Researcher: The target is a DUF3630 family protein from Bacteroidota: MNLTLRNDYGCIEAIIDENCGFDKFYGVAGLLTDKLNVNFTNKIDDSNTSYWDFVFNGQKLTLHYSIYNGVSILPVRSKGAMAENNEAVKQLARVLENHLQ

The starting design is a 65-residue minibinder: NEKEIAKIYDAMMFQYRQYITAINEEGTKELKEAFKKFLEVMEKFKEENEGIIEKYAEERKKEKQ

The predicted pose of the binder on its target:
């Protein structure tokens, strides 16, 4: 499965699943922990949204669930994201494509 | 409509996260005061639209088996 990459104002967002519930979010979180040894911080949880921050390749990213977009990954600082942040998202998307099948 | 209400909810949660991130990095009095006002608006929006938000969220939860 190929993940969709979106560019909003210079911020790359990797869309994992646009039509899913929170079970998918927790599944991806587990994959990140188990396969990539990710540690989540600054967890924000609401009934219909979630942001769990982590570091990948030295860059601060967040695992996000939203009603409209489903499960995605994007840089913590989306406004004026650095090229390094965007590259980390792309690299992580490629890794996840191999595990989300 | 429900789709637009859900988009506003998503945007408000994104802004909420931005406040938390900024306060954790360098929380000034002005930033914390702005956050308190934002929380009041956010909670009121959620209360006024709870049914609409949940309805749309359920429609987005698709099972692919």
């Amino acid at each position: 499965m190929n993940l969709t990459l979106r560019n909003d104002y210079g911020c790359i967002e990797a869309i994992i699943d646009e039509n899913c519930g929170f079970d998918k979010f927790y599944g991806v979180a587990g994959l990140l922990t188990d396969k990539l040894n990710v540690n989540f911080t600054n967890k924000i949880d609401d009934s219909n949204t979630s942001y769990w921050d982590f570091v990948f390749n030295g860059q601060k990213l967040t695992l996000h669930y939203s009603i409209y977009n489903g499960v995605s990954i994007l840089p913590v600082r989306s406004k004026g994201a650095m090229a390094e942040n965007n590259e980390a998202v792309k690299q992580l998307a490629r890794v996840l494509e191999n595990h989300l099948q | 409509n429900e789709k637009e209400i859900a988009k506003i909810y998503d945007a408000m949660m994104f802004q909420y996260r931005q406040y938390i991130t900024a306060i954790n990095e360098e929380g000034t009095k002005e930033l914390k005061e702005a956050f308190k006002k934002f929380l009041e608006v956010m909670e009121k929006f959620k209360e006024e639209n709870e049914g609409i938000i949940e309805k749309y969220a359920e429609e987005r939860k698709k099972e692919k088996q």

What is the site like?

Modeller: It spans target strands carrying Ile44, Asp46, Tyr51 and Asp53, and loops carrying Asn19, Ile67, Tyr68 and Val76. All structures and binding effects here are computed, not measured.

Researcher: Trial 1 makes the binder substitutions K7N and D10L. What happens?

Modeller: The start has no reliable pose, so its contacts are unknown. The variant underperforms in silico, and its equally uncertain placement offers no explanation.

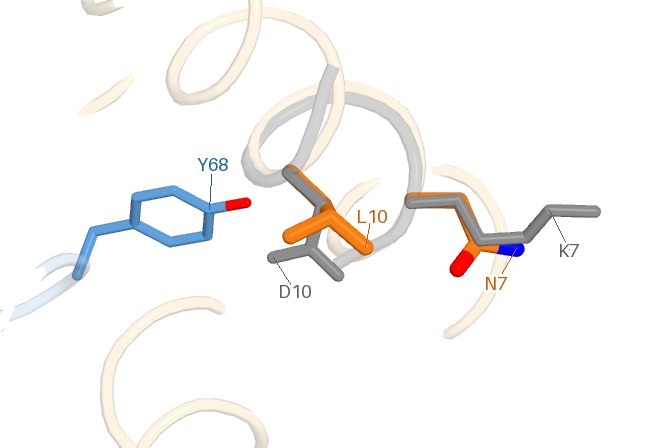
K7N and D10L near target Tyr68, with the old binder laid onto the new pose, old side chains gray, new ones orange and target residues blue. Only one of the repeated predictions is pictured each time, with dashes for its possible hydrogen bonds; the discussion ignores those that don't recur across predictions.

Researcher: And M13Q with F14L, again from the start?

Modeller: The pair is disfavored by the calculation, with no dependable contacts to interpret. The start remains the incumbent, our best design so far.

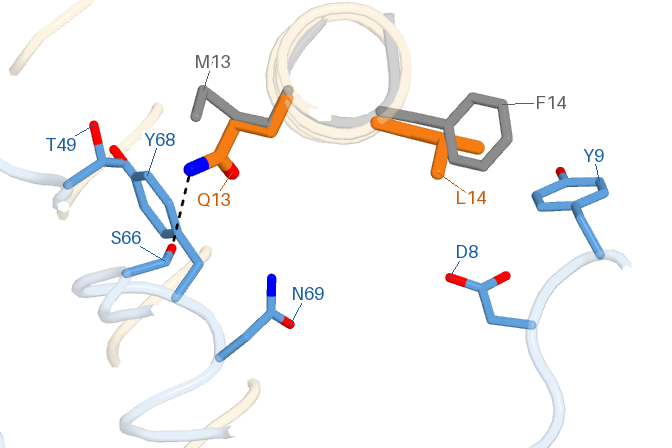
M13Q and F14L near target Thr49, Ser66 and Tyr68, with the old binder overlaid on the new pose.

Researcher: What about R17Y and N24K, also in helix 1?

Modeller: This variant is predicted to bind more tightly and becomes the incumbent. Its Tyr17 lies against target Ile44, Tyr51, Asp53 and Thr62 and hydrogen-bonds to Asp53, while its Lys24 hydrogen-bonds to target Asn42. A ring with a polar tip plausibly suits that mixed surface, though either substitution could be responsible.

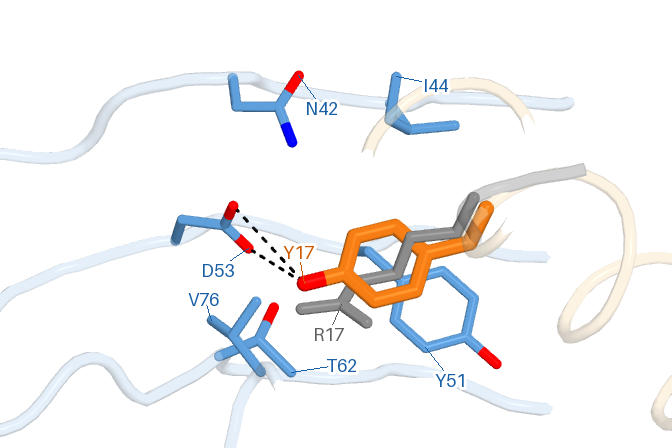
R17Y among target Ile44, Tyr51, Asp53 and Thr62.

Researcher: Trial 4 is K64L in helix 2, where the lysine grazes target Asn19, Cys20 and Gly21.

Modeller: It is predicted to boost binding greatly and is kept. Leu64 rests on target Asn19 and Cys20, suggesting that this loop prefers a nonpolar partner. Binder Asp10 gains hydrogen bonds to target Thr49 and Asn69, and binder Thr21 reaches target Val76, although the binder's first turns lose packing on target Ile67 and Tyr68.

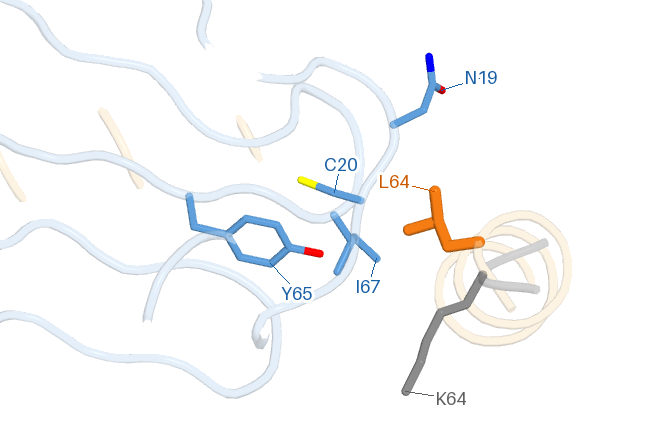
K64L near target Asn19 and Cys20, with the old binder overlaid on the new pose.

Researcher: Y17F removes the hydroxyl that bonds to target Asp53. How does it fare?

Modeller: It is expected to be a far weaker binder and cannot be placed reliably. The hydroxyl probably helps seat an aromatic ring beside that carboxylate.

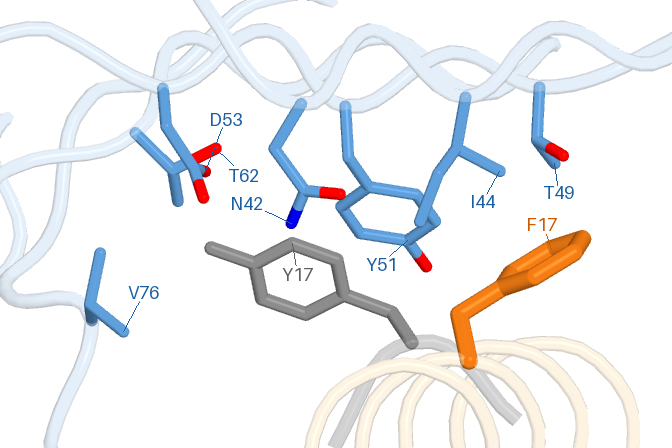
Y17F beside target Tyr51 and Asp53.

Researcher: Trial 6 pairs K61Y with L64F. The lysine hydrogen-bonds to target Asn48, and the leucine contacts target Asn19 and Cys20.

Modeller: The calculation disfavors it. Tyr61 trades the hydrogen bond for packing on target Gly21 and Ile67, and Phe64 also reaches Ile67. Helix 1 loses contact with target Leu74 and Val76, so the added bulk may shift the binder.

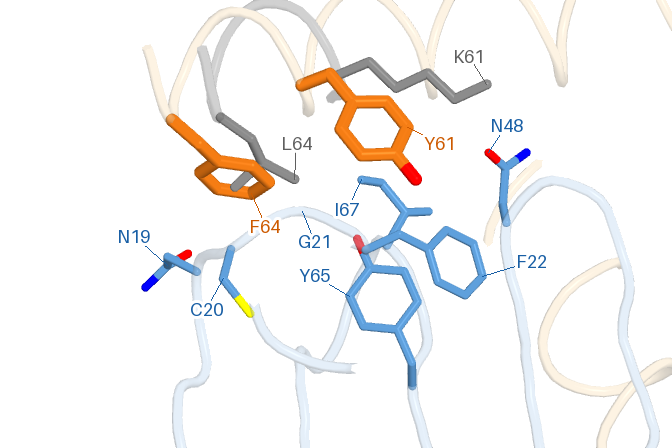
K61Y and L64F near target Cys20, Asn48 and Ile67.

Researcher: What of Y17R and T21R, replacing the tyrosine on the target's strands and the threonine on its Val76?

Modeller: They are predicted to diminish binding sharply. Arg17 forms a salt bridge with target Asp53 but loses target Thr62, and Arg21 approaches target Lys60. Reduced packing and charge repulsion may outweigh the gains, which include a bridge from binder Glu25 to that lysine.

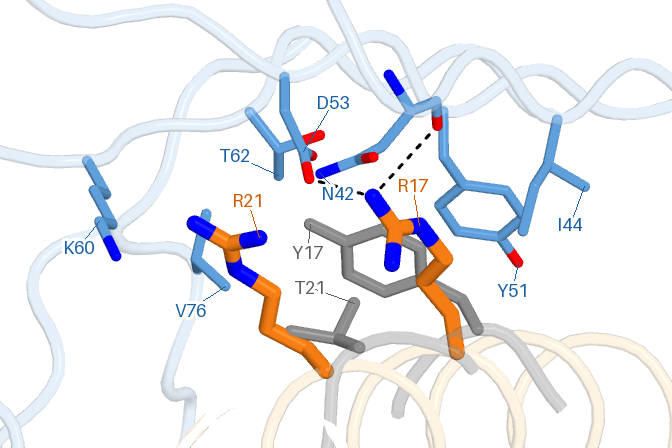
Y17R and T21R near target Asp53, Lys60 and Val76.

Researcher: Trial 8 combines K24L and Y56V. The lysine hydrogen-bonds to target Asn42, and the tyrosine only brushes target Tyr68.

Modeller: It outperforms the incumbent in silico and replaces it. Leu24 lies against Asn42 without the hydrogen bond, and Val56 settles onto Tyr68. Compact nonpolar side chains may fit better here, but their contributions cannot be separated.

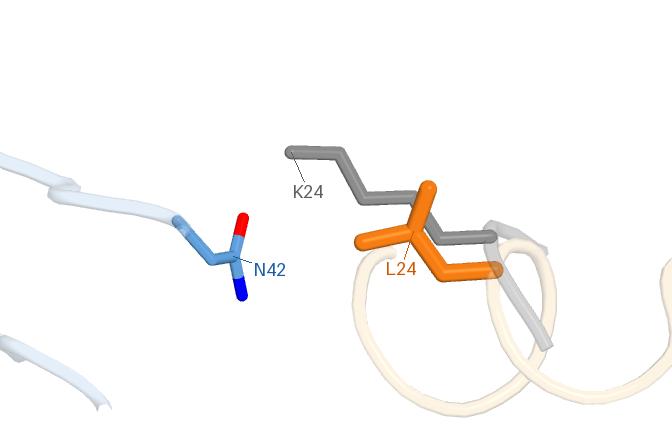
K24L beside target Asn42.

Researcher: Next come V56Y and A57Y. The valine sits on target Tyr68, and the alanine skims target Asn48, Ile67 and Tyr68.

Modeller: This variant is predicted to bind far more weakly. Both new rings contact Tyr68, and Tyr57 also meets Asn48 and Ile67, but binder Asp10 loses its bond to target Asn69. Crowding may displace the binder.

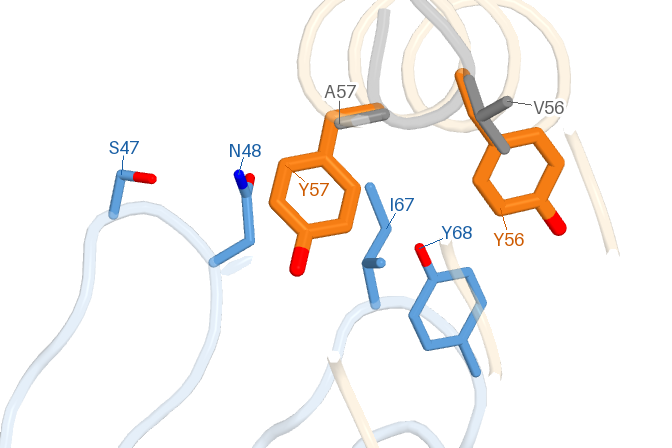
V56Y and A57Y near target Asn48, Ile67 and Tyr68.

Researcher: Trial 10 is A6R with R60Y. What do the old residues touch?

Modeller: Binder Ala6 contacts target Tyr68. Binder Arg60 lies along target Ile67 and Tyr68 and hydrogen-bonds to target Asn19 and the backbones of Glu18 and Ile67. The pair is strongly disfavored by the calculation, leaving no trustworthy pose. Tyrosine probably cannot reproduce that network, though the bulk of Arg6 could also matter.

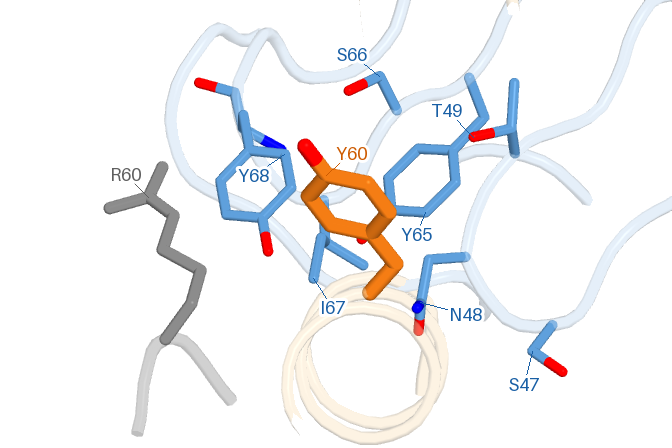
R60Y near target Ile67 and Tyr68, with the variant overlaid on the earlier design's pose.

Researcher: And Y9N with E25W? The tyrosine hardly reaches target Asp46, while the glutamate forms a salt bridge with target Arg77.

Modeller: That underperforms in silico. Asn9 has no steady partner, Trp25 merely leans on Arg77, and binder Asp10 loses its bond to target Thr49. Losing the charge pair is a plausible cost.

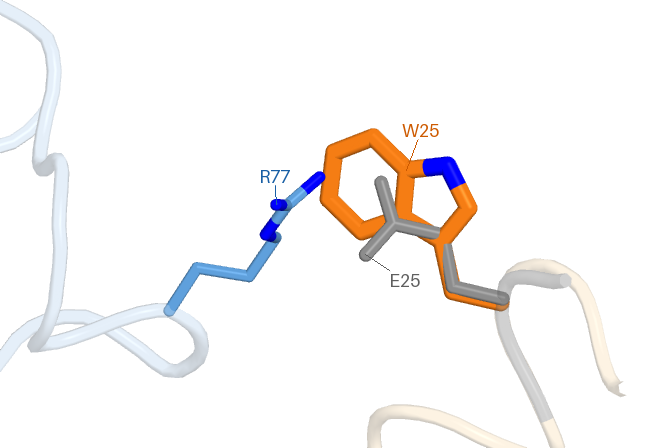
E25W beside target Arg77.

Researcher: Trial 12 makes T21F, at the contact with target Val76, and A57V, at the edge of target Asn48, Ile67 and Tyr68.

Modeller: A much weaker binder is expected. Phe21 adds target Arg77 and Val57 presses on Asn48, but hydrogen bonds vanish from binder Asp10 to target Asn69 and from binder Arg60 to target Glu18. Extra bulk may pry these apart.

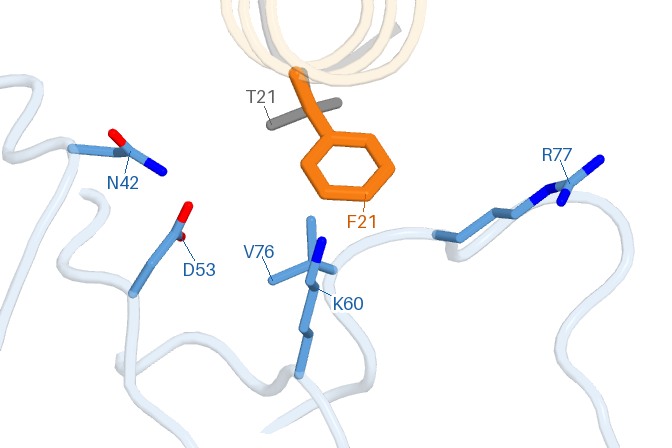
T21F near target Val76 and Arg77.

Researcher: How about Y17A and L64F, changing the contacts around target Asp53 and Cys20?

Modeller: They are predicted to diminish binding. Ala17 retains only target Tyr51, Phe64 adds target Gly21 and Ile67, and binder Asp10 loses its bonds to target Thr49 and Asn69. Those losses probably matter, but the contacts do not clearly explain why the penalty is milder than for Y17F.

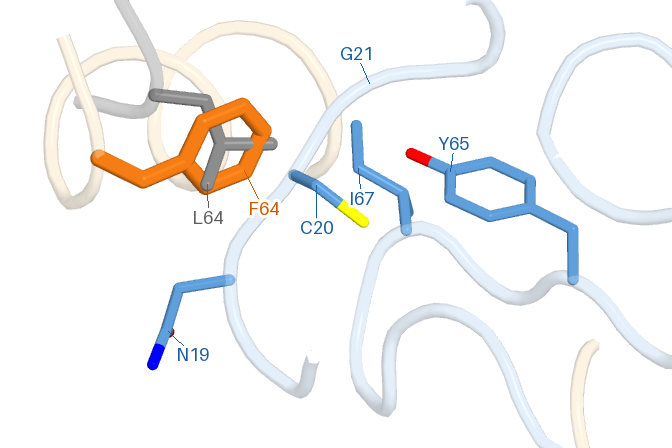
L64F near target Asn19, Cys20, Gly21 and Ile67.

Researcher: Trial 14 is I20H and V56L, whose old side chains rest on target Ile44 and Tyr68, respectively.

Modeller: It is disfavored by the calculation. His20 still meets Ile44, Leu56 scarcely reaches Tyr68, and binder Asp10 loses its bond to target Thr49. Histidine may be too polar, or leucine poorly shaped.

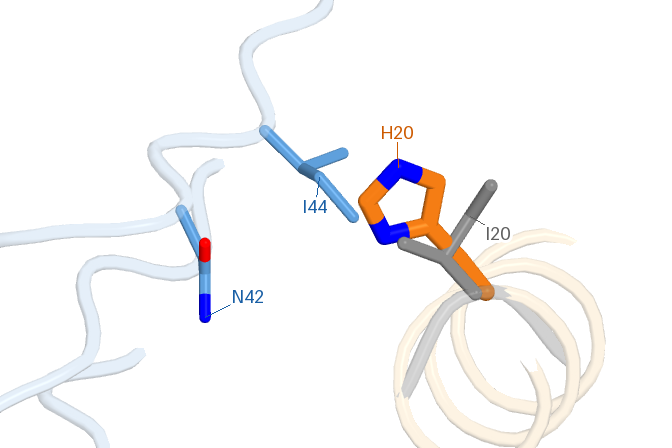
I20H near target Asn42 and Ile44.

Researcher: What about M13E and F14S? The methionine contacts target Asp46, and the phenylalanine target Tyr51.

Modeller: The variant is predicted to bind more weakly. Glu13 puts a negative charge beside Asp46, Ser14 nearly loses Tyr51, and binder Asp10 again loses its bond to target Thr49. Repulsion and lost aromatic packing could both contribute.

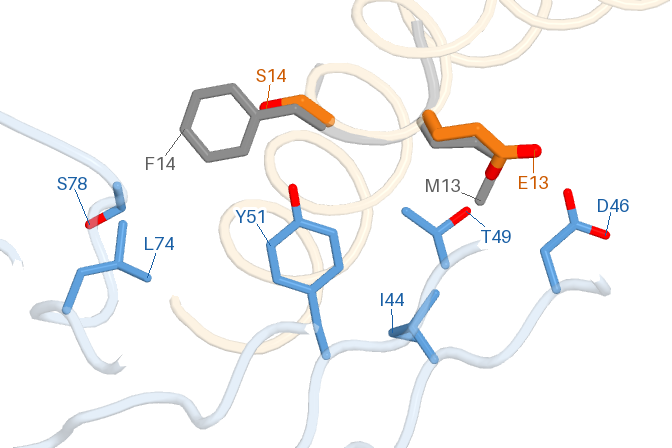
M13E and F14S near target Asp46 and Tyr51.

Researcher: Trial 16 makes T21N and V56A, at the contacts with target Val76 and Tyr68.

Modeller: It underperforms in silico. Asn21 keeps Val76 and adds a hydrogen bond to target Asn42, but Ala56 makes only glancing contact with Tyr68. New polar bonding may not repay the lost packing.

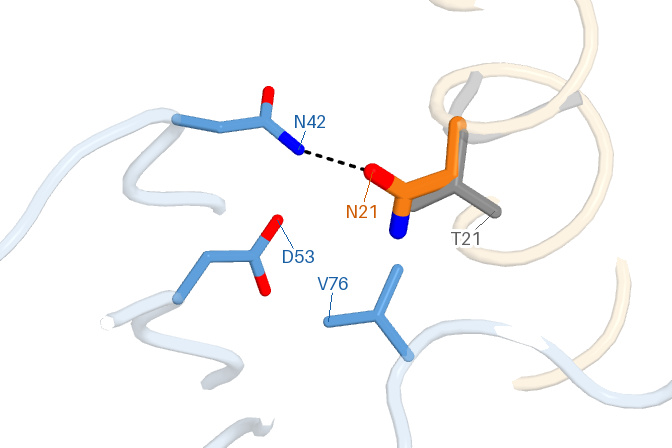
T21N near target Asn42 and Val76.

Researcher: And T21F alone, replacing the threonine against target Val76?

Modeller: It is expected to be a weaker binder, although Phe21 contacts both Val76 and target Arg77. The contacts do not explain this. The penalty is smaller than in trial 12, suggesting that A57V adds its own cost there.

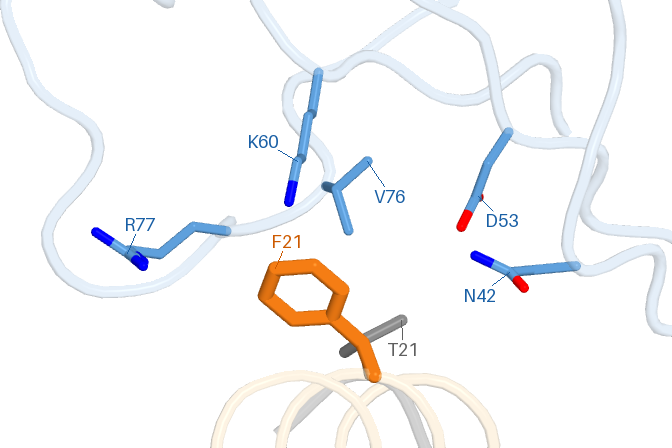
T21F beside target Val76 and Arg77.

Researcher: Trial 18 pairs M13E, beside target Asp46, with R60T, replacing the arginine bonded to target Glu18, Asn19 and Ile67.

Modeller: The calculation disfavors it. Thr60 still lies against target Ile67 and Tyr68 but makes none of those hydrogen bonds, and Glu13 again faces a like charge. Either could account for the decline.

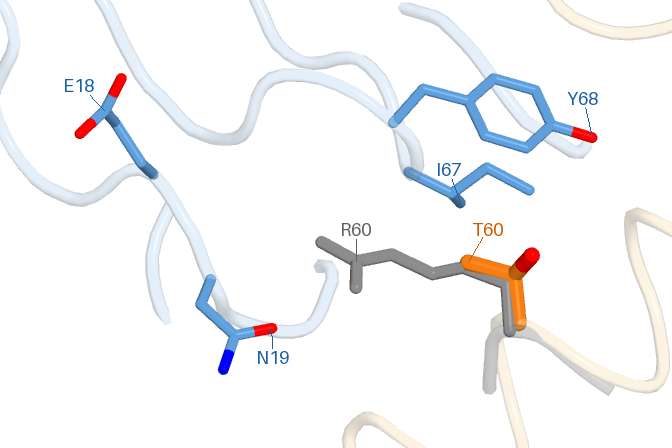
R60T near target Glu18, Asn19, Ile67 and Tyr68.

Researcher: Which design ranks best overall?

Modeller: The incumbent from trial 8, carrying R17Y, N24L, Y56V and K64L. It has a confidently modelled interface and is predicted to bind far more tightly than the start: NEKEIAKIYDAMMFQYYQYITAILEEGTKELKEAFKKFLEVMEKFKEENEGIIEKVAEERKKELQ

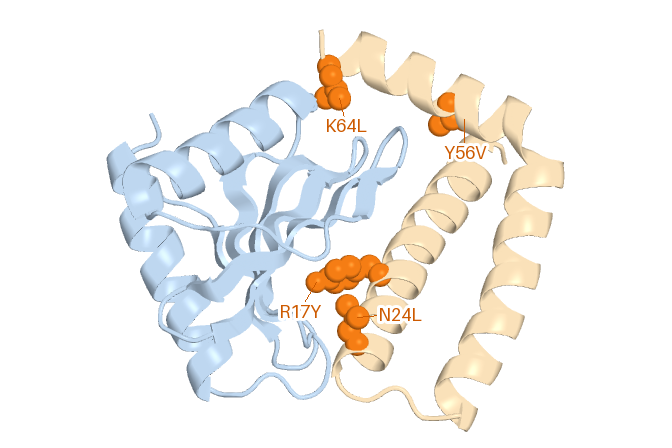
The final complex, with the target pale blue, the binder pale orange and side chains that differ from the start as orange spheres.

Researcher: So what does this target want from a binder?

Modeller: The predictions most clearly favor tyrosine at binder position 17, covering the target's strands and bonding to its Asp53, and leucine at 64, against its Asn19 and Cys20. Threonine is also preferred to phenylalanine at 21.

Evidence elsewhere comes from paired substitutions. It favors keeping binder Asp10 bonded to target Thr49, Ser66 and Asn69, binder Arg60 bonded to the target's loops, and binder Glu25 paired with target Arg77. The binder's Met13, Phe14, Ile20, Leu24 and Val56 supply nonpolar packing around these.

The predictions argue against bulk at position 57, like charges near target Asp46 or Lys60, and extra packing that comes at the expense of the hydrogen bonds from binder Asp10 and Arg60.